A phenylalanine near the N-terminus of taurine dioxygenase from Halalkalibaculum roseum lends its ring to a largely helical site, where hydrophobic side chains lie among acidic and basic ones. Our binder against it is an 82-residue minibinder. All structures and binding effects here are computed, not measured.

Target: MLYDDAGFIKEFTDAASDSFSQFAERYEKYLLERNETEFRKAGHKIKPVALMIGVNEVVEEYEHAKKLLHNNEPDRKLRKSAEKIRNITEHVISELQDLQE

Starting binder: MPSFHDRIKRFLPIFLRALDSNNPSAIEALLLLLEPFAGWIKASPSSDDDDDDDYDDDDYDDAFKLIQIMQKYAKKKLAALA

This is the structural model for those sequences.
Amino acid sequence: MLYDDAGFIKEFTDAASDSFSQFAERYEKYLLERNETEFRKAGHKIKPVALMIGVNEVVEEYEHAKKLLHNNEPDRKLRKSAEKIRNITEHVISELQDLQE
Amino acid sequence: MPSFHDRIKRFLPIFLRALDSNNPSAIEALLLLLEPFAGWIKASPSSDDDDDDDYDDDDYDDAFKLIQIMQKYAKKKLAALA
């Protein structure tokens, strides 16, 4: 690793990992509470980050879950969406941490 | 012309390549690319199917932090090459 690459990679991936971790927590909480205001705020906050690092799957599932809320879908569908986001974000965070090696 | 979002999504390897190049012109070009991002992220698309776009400045702070980190290290590298 070249000079300062390790410092940059660590700061960038730590910040991005924190963003995805907070997003997954807020996503699950507000989706299951059907709190659309806070749910959309969480989605708006992660969208530019996810697009910046190329993780479009997060944005796609967030848009799907907004439709689940608007269609008043049953809780089991909301739990499936939250589980999918948890799995995606855990994978993203793992990949970000791997860049630090 | 690729959209703003298309240009962002694979830039991390490009950013690292510019830093590793030790080429001040490449690093300066990258800083110029990053400079308008704050405005573009904030102005970016209410038409992207969010009917009730009530974005506030806090909605962009995570992305701005990442941009600030990139700017910090690019500027540090330029100073080291001077």
């Amino acid at each position: 690793m070249l000079y300062d690459d390790a410092g940059f990679i660590k700061e960038f991936t730590d910040a991005a990992s924190d963003s995805f971790s907070q997003f997954a927590e807020r996503y699950e909480k507000y989706l299951l509470e059907r709190n659309e205001t806070e749910f959309r705020k969480a989605g708006h906050k992660i969208k530019p980050v996810a697009l910046m690092i190329g993780v479009n799957e997060v944005v796609e599932e967030y848009e799907h879950a907004k439709k689940l809320l608007h269609n008043n879908e049953p809780d089991r569908k909301l739990r499936k969406s939250a589980e999918k986001i948890r799995n995606i974000t855990e994978h993203v965070i793992s990949e970000l941490q791997d860049l630090q090696e | 012309m690729p959209s703003f979002h298309d240009r962002i999504k694979r830039f991390l390897p490009i950013f690292l390549r510019a830093l590793d190049s030790n080429n001040p012109s490449a690093i300066e070009a990258l800083l110029l690319l990053l400079e308008p991002f704050a405005g573009w992220i904030k102005a970016s698309p209410s038409s992207d199917d969010d009917d009730d776009d009530d974005y506030d400045d806090d909605d962009y702070d995570d992305a701005f932090k990442l941009i600030q980190i990139m700017q910090k290290y690019a500027k540090k590298k330029l100073a080291a090459l001077a």

Each mutant is compared with the parent, the best design so far, and its mutations are carried forward only if it predicts better. Mutations always belong to the binder.

## Mutant 1

As for p.Lys9Ser, p.Phe15Ala and p.Tyr73Asn, the binder is predicted to bind worse. Binder Tyr73 lies against target Gly7, Phe8 and Glu11, hydrogen-bonding to the Gly7 backbone and Glu11; asparagine keeps only Phe8. Ala15 loses Phe8, and loop position 9 stays marginal. Removing two rings probably leaves target Phe8 poorly covered.

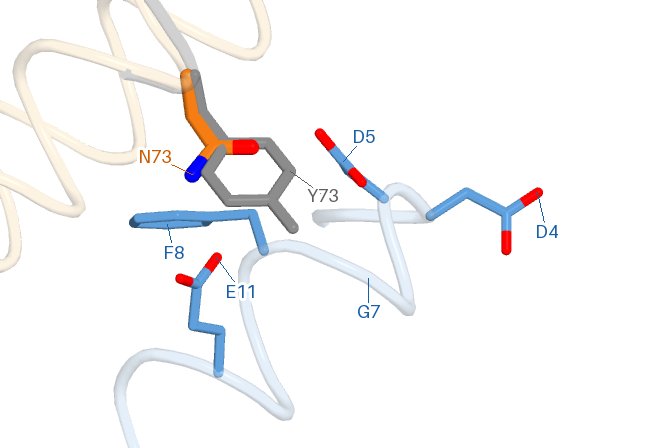
Binder p.Tyr73Asn near target Gly7, Phe8 and Glu11, with the old side chain gray, the new one orange and target residues blue. The close-ups each come from a single predicted structure, whose polar contacts are dashed; the text goes by what most predictions agree on, which may be fewer bonds.

## Mutant 2

With p.His5Arg and p.Tyr73Arg, predicted binding holds steady. Arg5 trades target Leu51 for salt bridges to Glu95 and Asp98. Arg73 gives up the tyrosine's hydrogen bonds but keeps target Phe8 and pairs with Asp5. The new charge pairs may offset the losses.

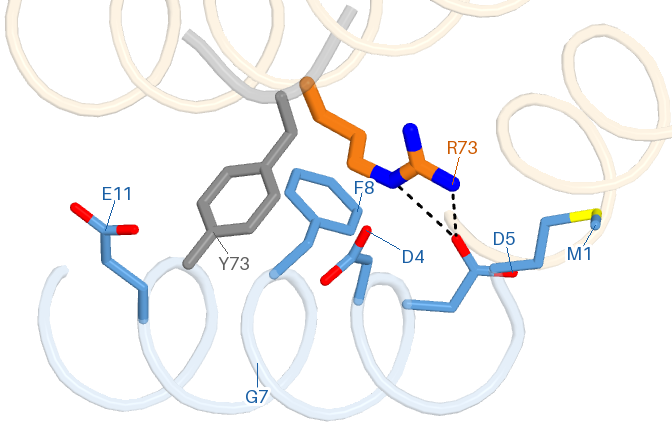
Binder p.Tyr73Arg near target Asp5, Phe8 and Glu11.

## Mutant 3

The binder carrying p.Asp59Trp, p.Asp62Phe and p.Lys72Tyr falls far below the parent in predicted binding. These helix 3 positions originally meet target His44, Ser19 and Lys45, and Glu11, respectively. Bulky rings plausibly suit those polar partners badly, but the mutant cannot be placed reliably, so its contacts are unknown.

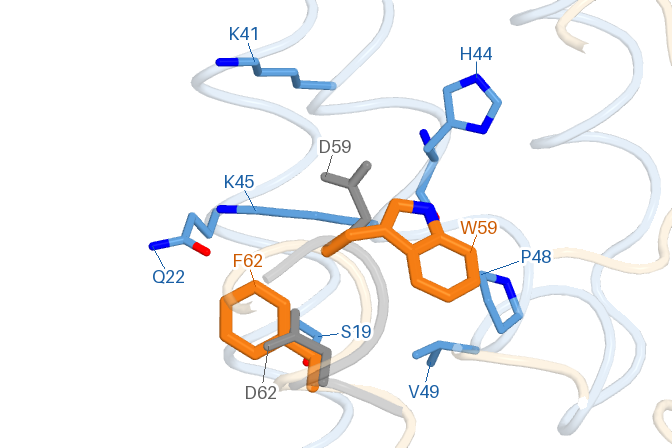
Binder p.Asp62Phe and p.Asp59Trp near target Ser19, His44 and Lys45.

## Mutant 4

For p.Phe15His, p.Asp48Val and p.Lys76His, the computed effect on binding is negative. His15 lets go of target Phe8, and His76 only brushes target Asp4, where lysine makes a salt bridge. Either loss could matter; loop position 48 has little contact before or after.

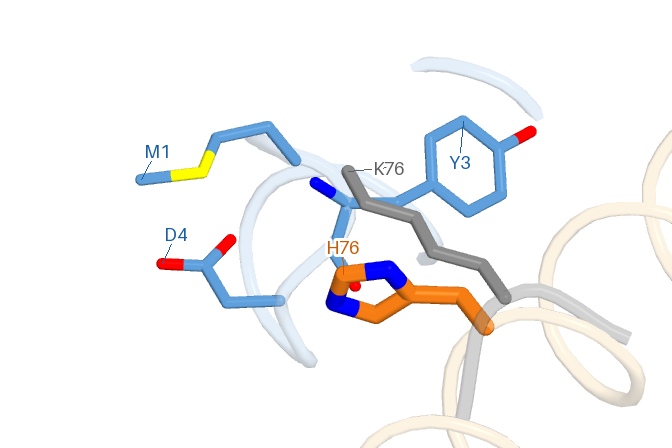
Binder p.Lys76His near target Tyr3 and Asp4.

## Mutant 5

As for p.Asp53Gln and p.Leu66Phe, predicted binding ends up far worse. Position 53 has no stable partner either way. Phe66 keeps the leucine's neighbours, target Phe12, Ala15, Ala16, Val49 and Met52, while binder Ile41 and Ile69 lose contacts. I suspect the ring is too large for this hollow.

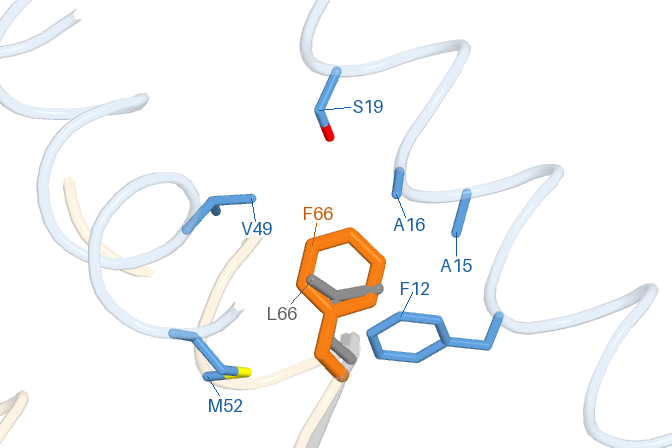
Binder p.Leu66Phe among target Phe12, Ala15, Ala16, Val49 and Met52.

## Mutant 6

With p.Asp52Gly and p.Tyr55Phe, modelled binding is essentially unchanged. In this acidic loop, Gly52 gives up only a glancing contact with target Arg40. Phe55 rests against target His44 as tyrosine does, suggesting the hydroxyl is dispensable.

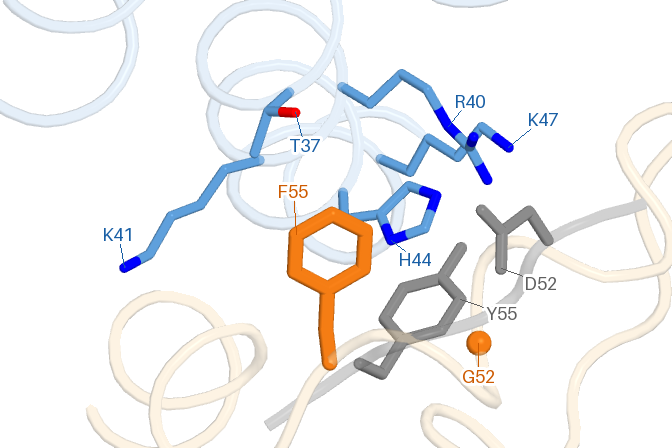
Binder p.Tyr55Phe and p.Asp52Gly near target Arg40 and His44.

## Mutant 7

Carrying p.Lys9Gln, p.Tyr55Phe and p.Met70Leu, the binder is expected to underperform the parent. Gln9 sheds faint contacts, Phe55 keeps target His44, and Leu70 keeps target Phe8 and Phe12. Binder Tyr73 loses its bond to the target Gly7 backbone, so branched leucine may disturb the local fit, though the contacts hardly settle it.

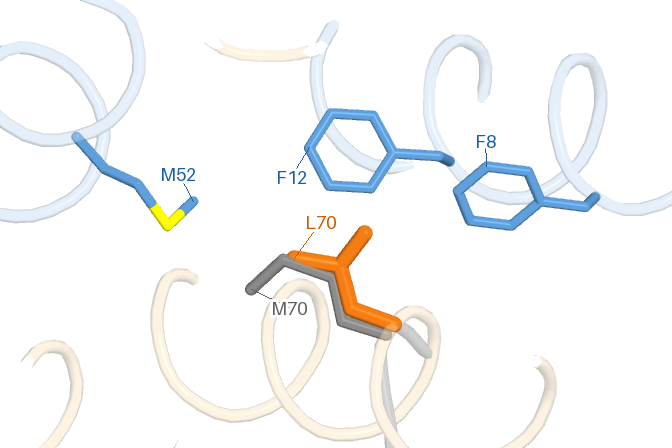
Binder p.Met70Leu near target Phe8, Phe12 and Met52.

## Mutant 8

The computed outcome of p.Asp62Asn and p.Lys65Arg is flat for binding. Asn62 loses target Lys45 but preserves the hydrogen bond to Ser19, and Arg65 lies against target Ala15 just as lysine does. Similar shape and polarity seem sufficient here.

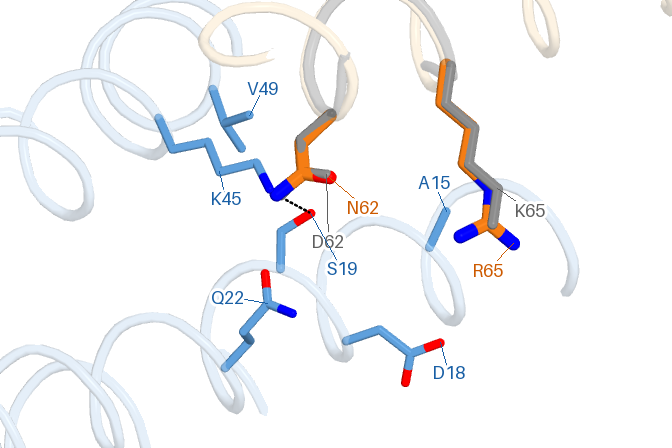
Binder p.Asp62Asn and p.Lys65Arg near target Ala15, Ser19 and Lys45.

## Mutant 9

As for p.Asp61Arg and p.Ala63Asp, the binder is predicted to bind much worse. Arg61 forfeits the salt bridge to target Lys45 and brings a like charge. Asp63 still touches target Pro48, but sets a carboxylate where a methyl group meets the nonpolar ring. Both look costly.

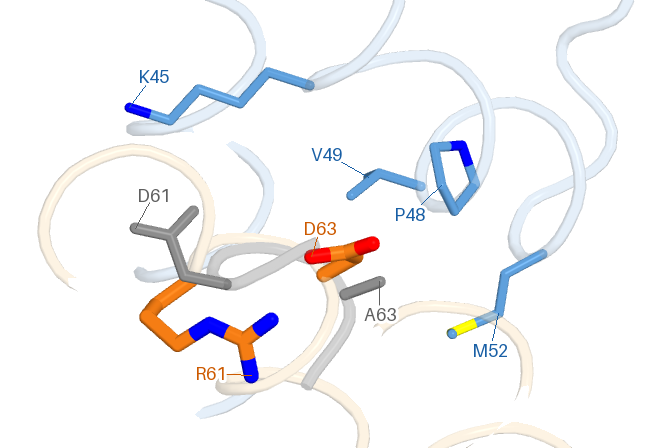
Binder p.Ala63Asp and p.Asp61Arg near target Lys45 and Pro48.

## Mutant 10

With p.Ile8Phe, p.Leu16Ile and p.Asp48Gln, predicted binding stays level. Binder Phe8 only skims target Met52 and Ile53, where isoleucine sits firmly against Met52. Ile16 retains target Phe8 and Ile9 and adds Asp5, while Gln48 loses a faint touch on target Lys47. These small shifts may cancel.

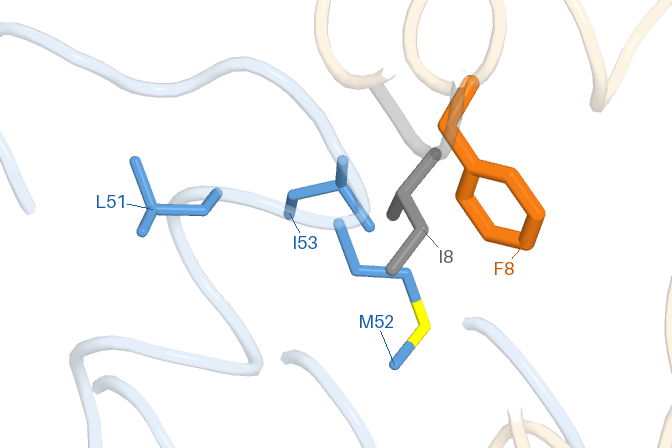
Binder p.Ile8Phe near target Leu51, Met52 and Ile53.

## Mutant 11

The binder with p.Lys9Asp and p.Pro45Val outperforms the parent in predicted binding, and replaces it. Asp9 drops the lysine's faint contacts. In helix 2, Val45 reaches target Lys47 and Pro48, where proline has no steady partner. Binder Ile41 also gains target Met52, and Tyr60 gains Pro48. Fuller hydrophobic packing is the likely reason, although neither mutation is tested alone.

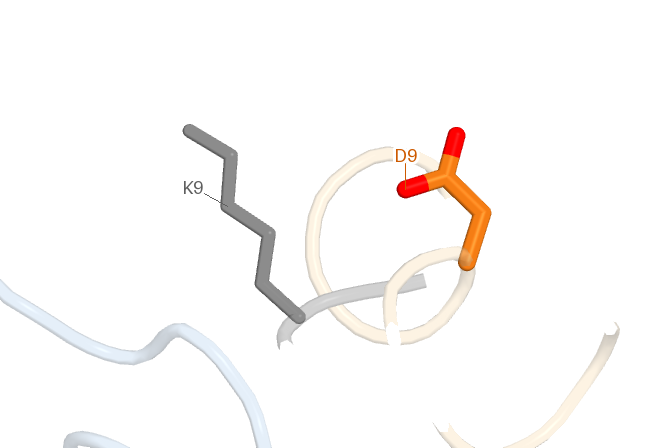
Binder p.Lys9Asp, with the old binder superposed on the new pose and no target residue near enough to draw.

## Mutant 12

For p.Met70Gln and p.Tyr73Met, the computed effect on binding is unfavorable. Gln70 keeps target Phe12 but loses Phe8; Met73 keeps only Phe8 and makes none of the tyrosine's hydrogen bonds. Binder Leu12, Phe15 and Leu16 also leave that ring, suggesting the whole hydrophobic cluster loosens.

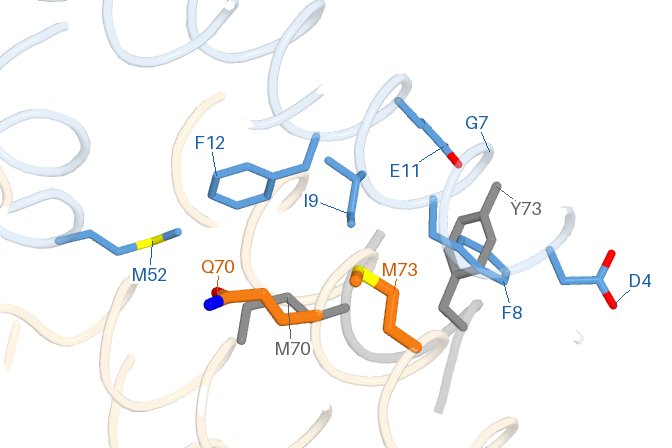
Binder p.Tyr73Met and p.Met70Gln near target Phe8, Glu11 and Phe12.

## Mutant 13

As for p.Phe4Ala, p.Arg7Ser and p.Phe15Ser, predicted binding ends up weaker. In the current parent, Phe4 meets target Val92 and Glu95, Arg7 touches target Gly54 and pairs with Glu57, and Phe15 covers target Phe8. The replacements lose all of this, presumably for lack of reach.

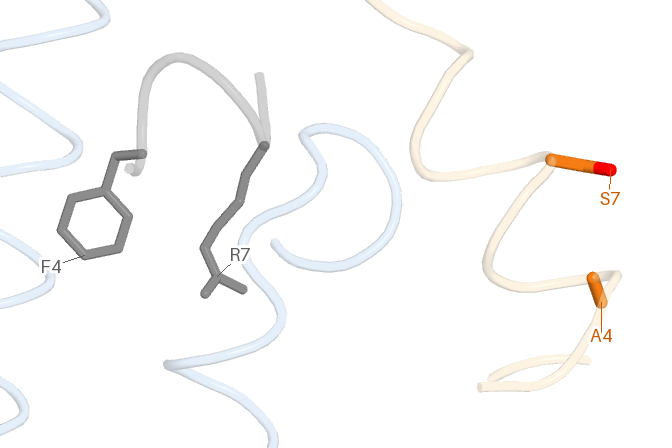
Binder p.Arg7Ser and p.Phe4Ala, with the old binder superposed on the new pose and no target residue near enough to draw.

## Mutant 14

With p.Phe15Tyr, p.Asp20Met and p.Tyr60Phe, predicted binding improves, and this becomes the parent. Tyr15 and Phe60 keep rings against target Phe8 and Pro48, respectively. Met20 replaces a carboxylate close to target Asp5 with a neutral contact, and binder Lys77 now pairs with that aspartate. Relief of repulsion is an attractive explanation, but the ring swaps may contribute.

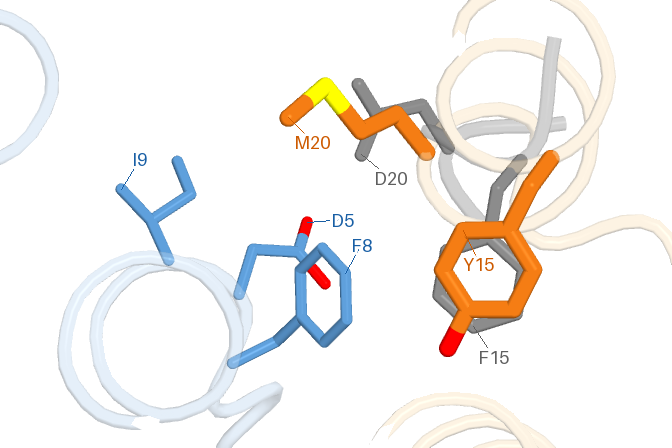
Binder p.Asp20Met and p.Phe15Tyr near target Asp5, Phe8 and Ile9.

## Mutant 15

Carrying p.Pro24Ile and p.Tyr73Lys, the binder falls far short of the parent in modelled binding. Position 24 stays off the target, though it could affect helix 2. Lys73 keeps target Phe8 and pairs with Asp5, but loses Asp4, Gly7 and Glu11, while binder Tyr15 leaves Phe8. Here a salt bridge apparently fails to compensate.

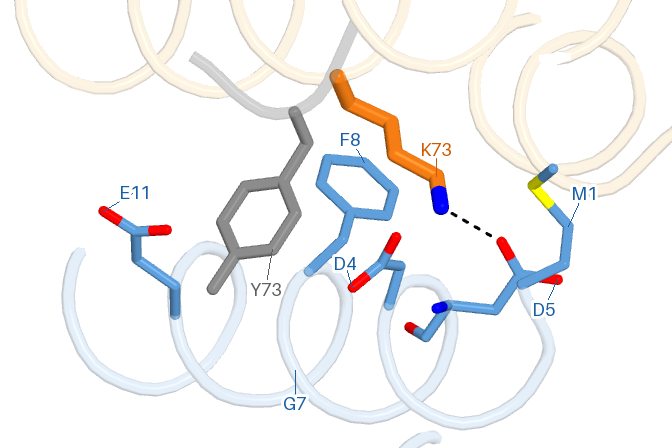
Binder p.Tyr73Lys near target Asp5, Gly7, Phe8 and Glu11.

## Mutant 16

The computed outcome of p.Asp50Thr, p.Ile69Val and p.Tyr73Gln is strongly negative for binding. Thr50 removes a like charge near target Glu63, and Val69 retains target Phe8, Glu11 and Phe12. Gln73 touches Phe8 and hydrogen-bonds to target Tyr3 and Glu11, but loses Asp4 and Gly7. Reduced bulk at 69 and 73 may be responsible.

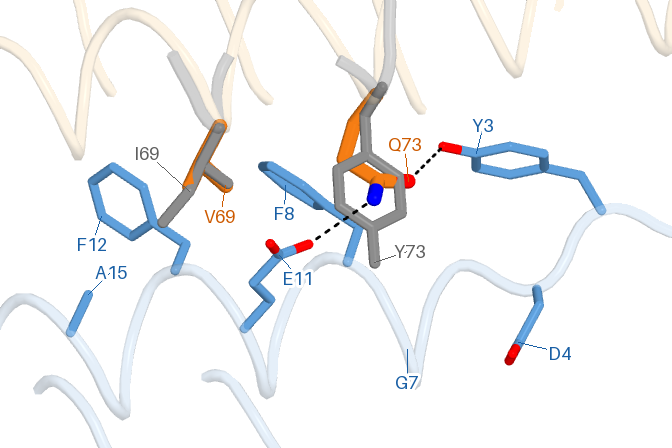
Binder p.Tyr73Gln and p.Ile69Val near target Tyr3, Phe8, Glu11 and Phe12.

## Mutant 17

As for p.Lys65Gly and p.Tyr73Lys, the binder is expected to bind far worse. Gly65 abandons target Ala15 and may destabilize helix 3. Lys73 keeps target Phe8 and bonds to the Asp4 backbone, but again loses Gly7 and Glu11. Binder Lys76 also loses its salt bridge to Asp4.

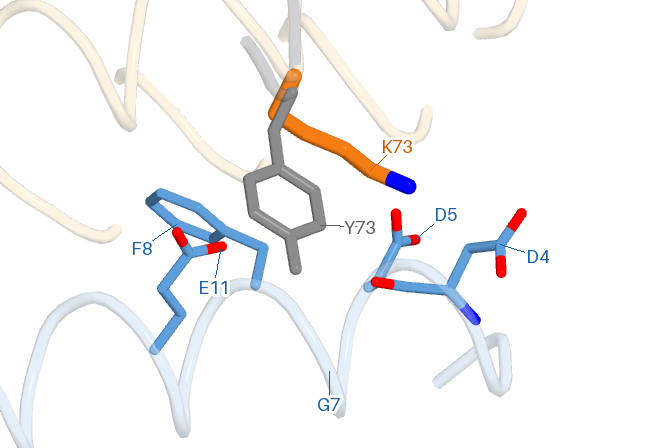
Binder p.Tyr73Lys near target Asp4, Gly7, Phe8 and Glu11.

## The resulting design

The best design is mutant 14, carrying p.Lys9Asp, p.Pro45Val, p.Phe15Tyr, p.Asp20Met and p.Tyr60Phe. It is predicted to bind far better than the start, with a confidently modelled interface.

Final binder: MPSFHDRIDRFLPIYLRALMSNNPSAIEALLLLLEPFAGWIKASVSSDDDDDDDYDDDDFDDAFKLIQIMQKYAKKKLAALA

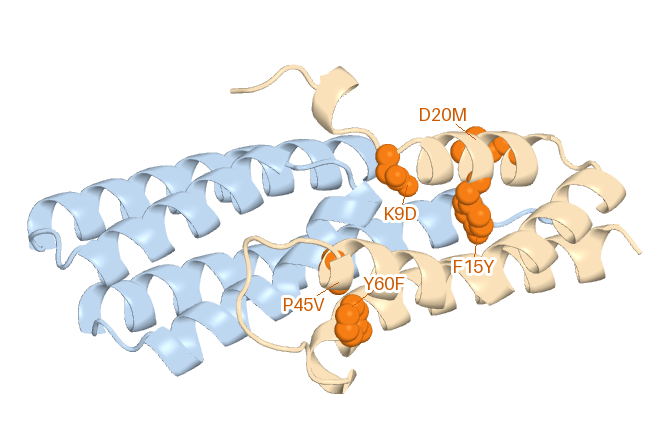
The final complex, with the target pale blue, the binder pale orange and side chains differing from the start as orange spheres.

## What the target wants

Since mutations always come in groups, individual preferences are inferences. The predictions favor a hydrophobic cover for target Phe8 and Phe12: phenylalanine or tyrosine at binder 15, leucine at 66, isoleucine at 69 and methionine at 70. Tyrosine at 73 combines packing with hydrogen bonds to target Gly7 and Glu11; only arginine, accompanied by p.His5Arg, breaks even.

Around target Pro48 and Met52, they favor nonpolar binder residues: Ile41, Val45, Phe60 and a small Ala63. At the edges, they favor a neutral residue at binder 20, lysines at 72, 76 and 77 facing target Glu11, Asp4 and Asp5, and aspartates facing target Arg40, Lys41 and Lys45. Binder 62 takes aspartate or asparagine to bond with target Ser19.

They argue against shrinking binder 15, enlarging 66, charging 63, reversing the charge at 61, and crowding the polar face of helix 3 with aromatic rings.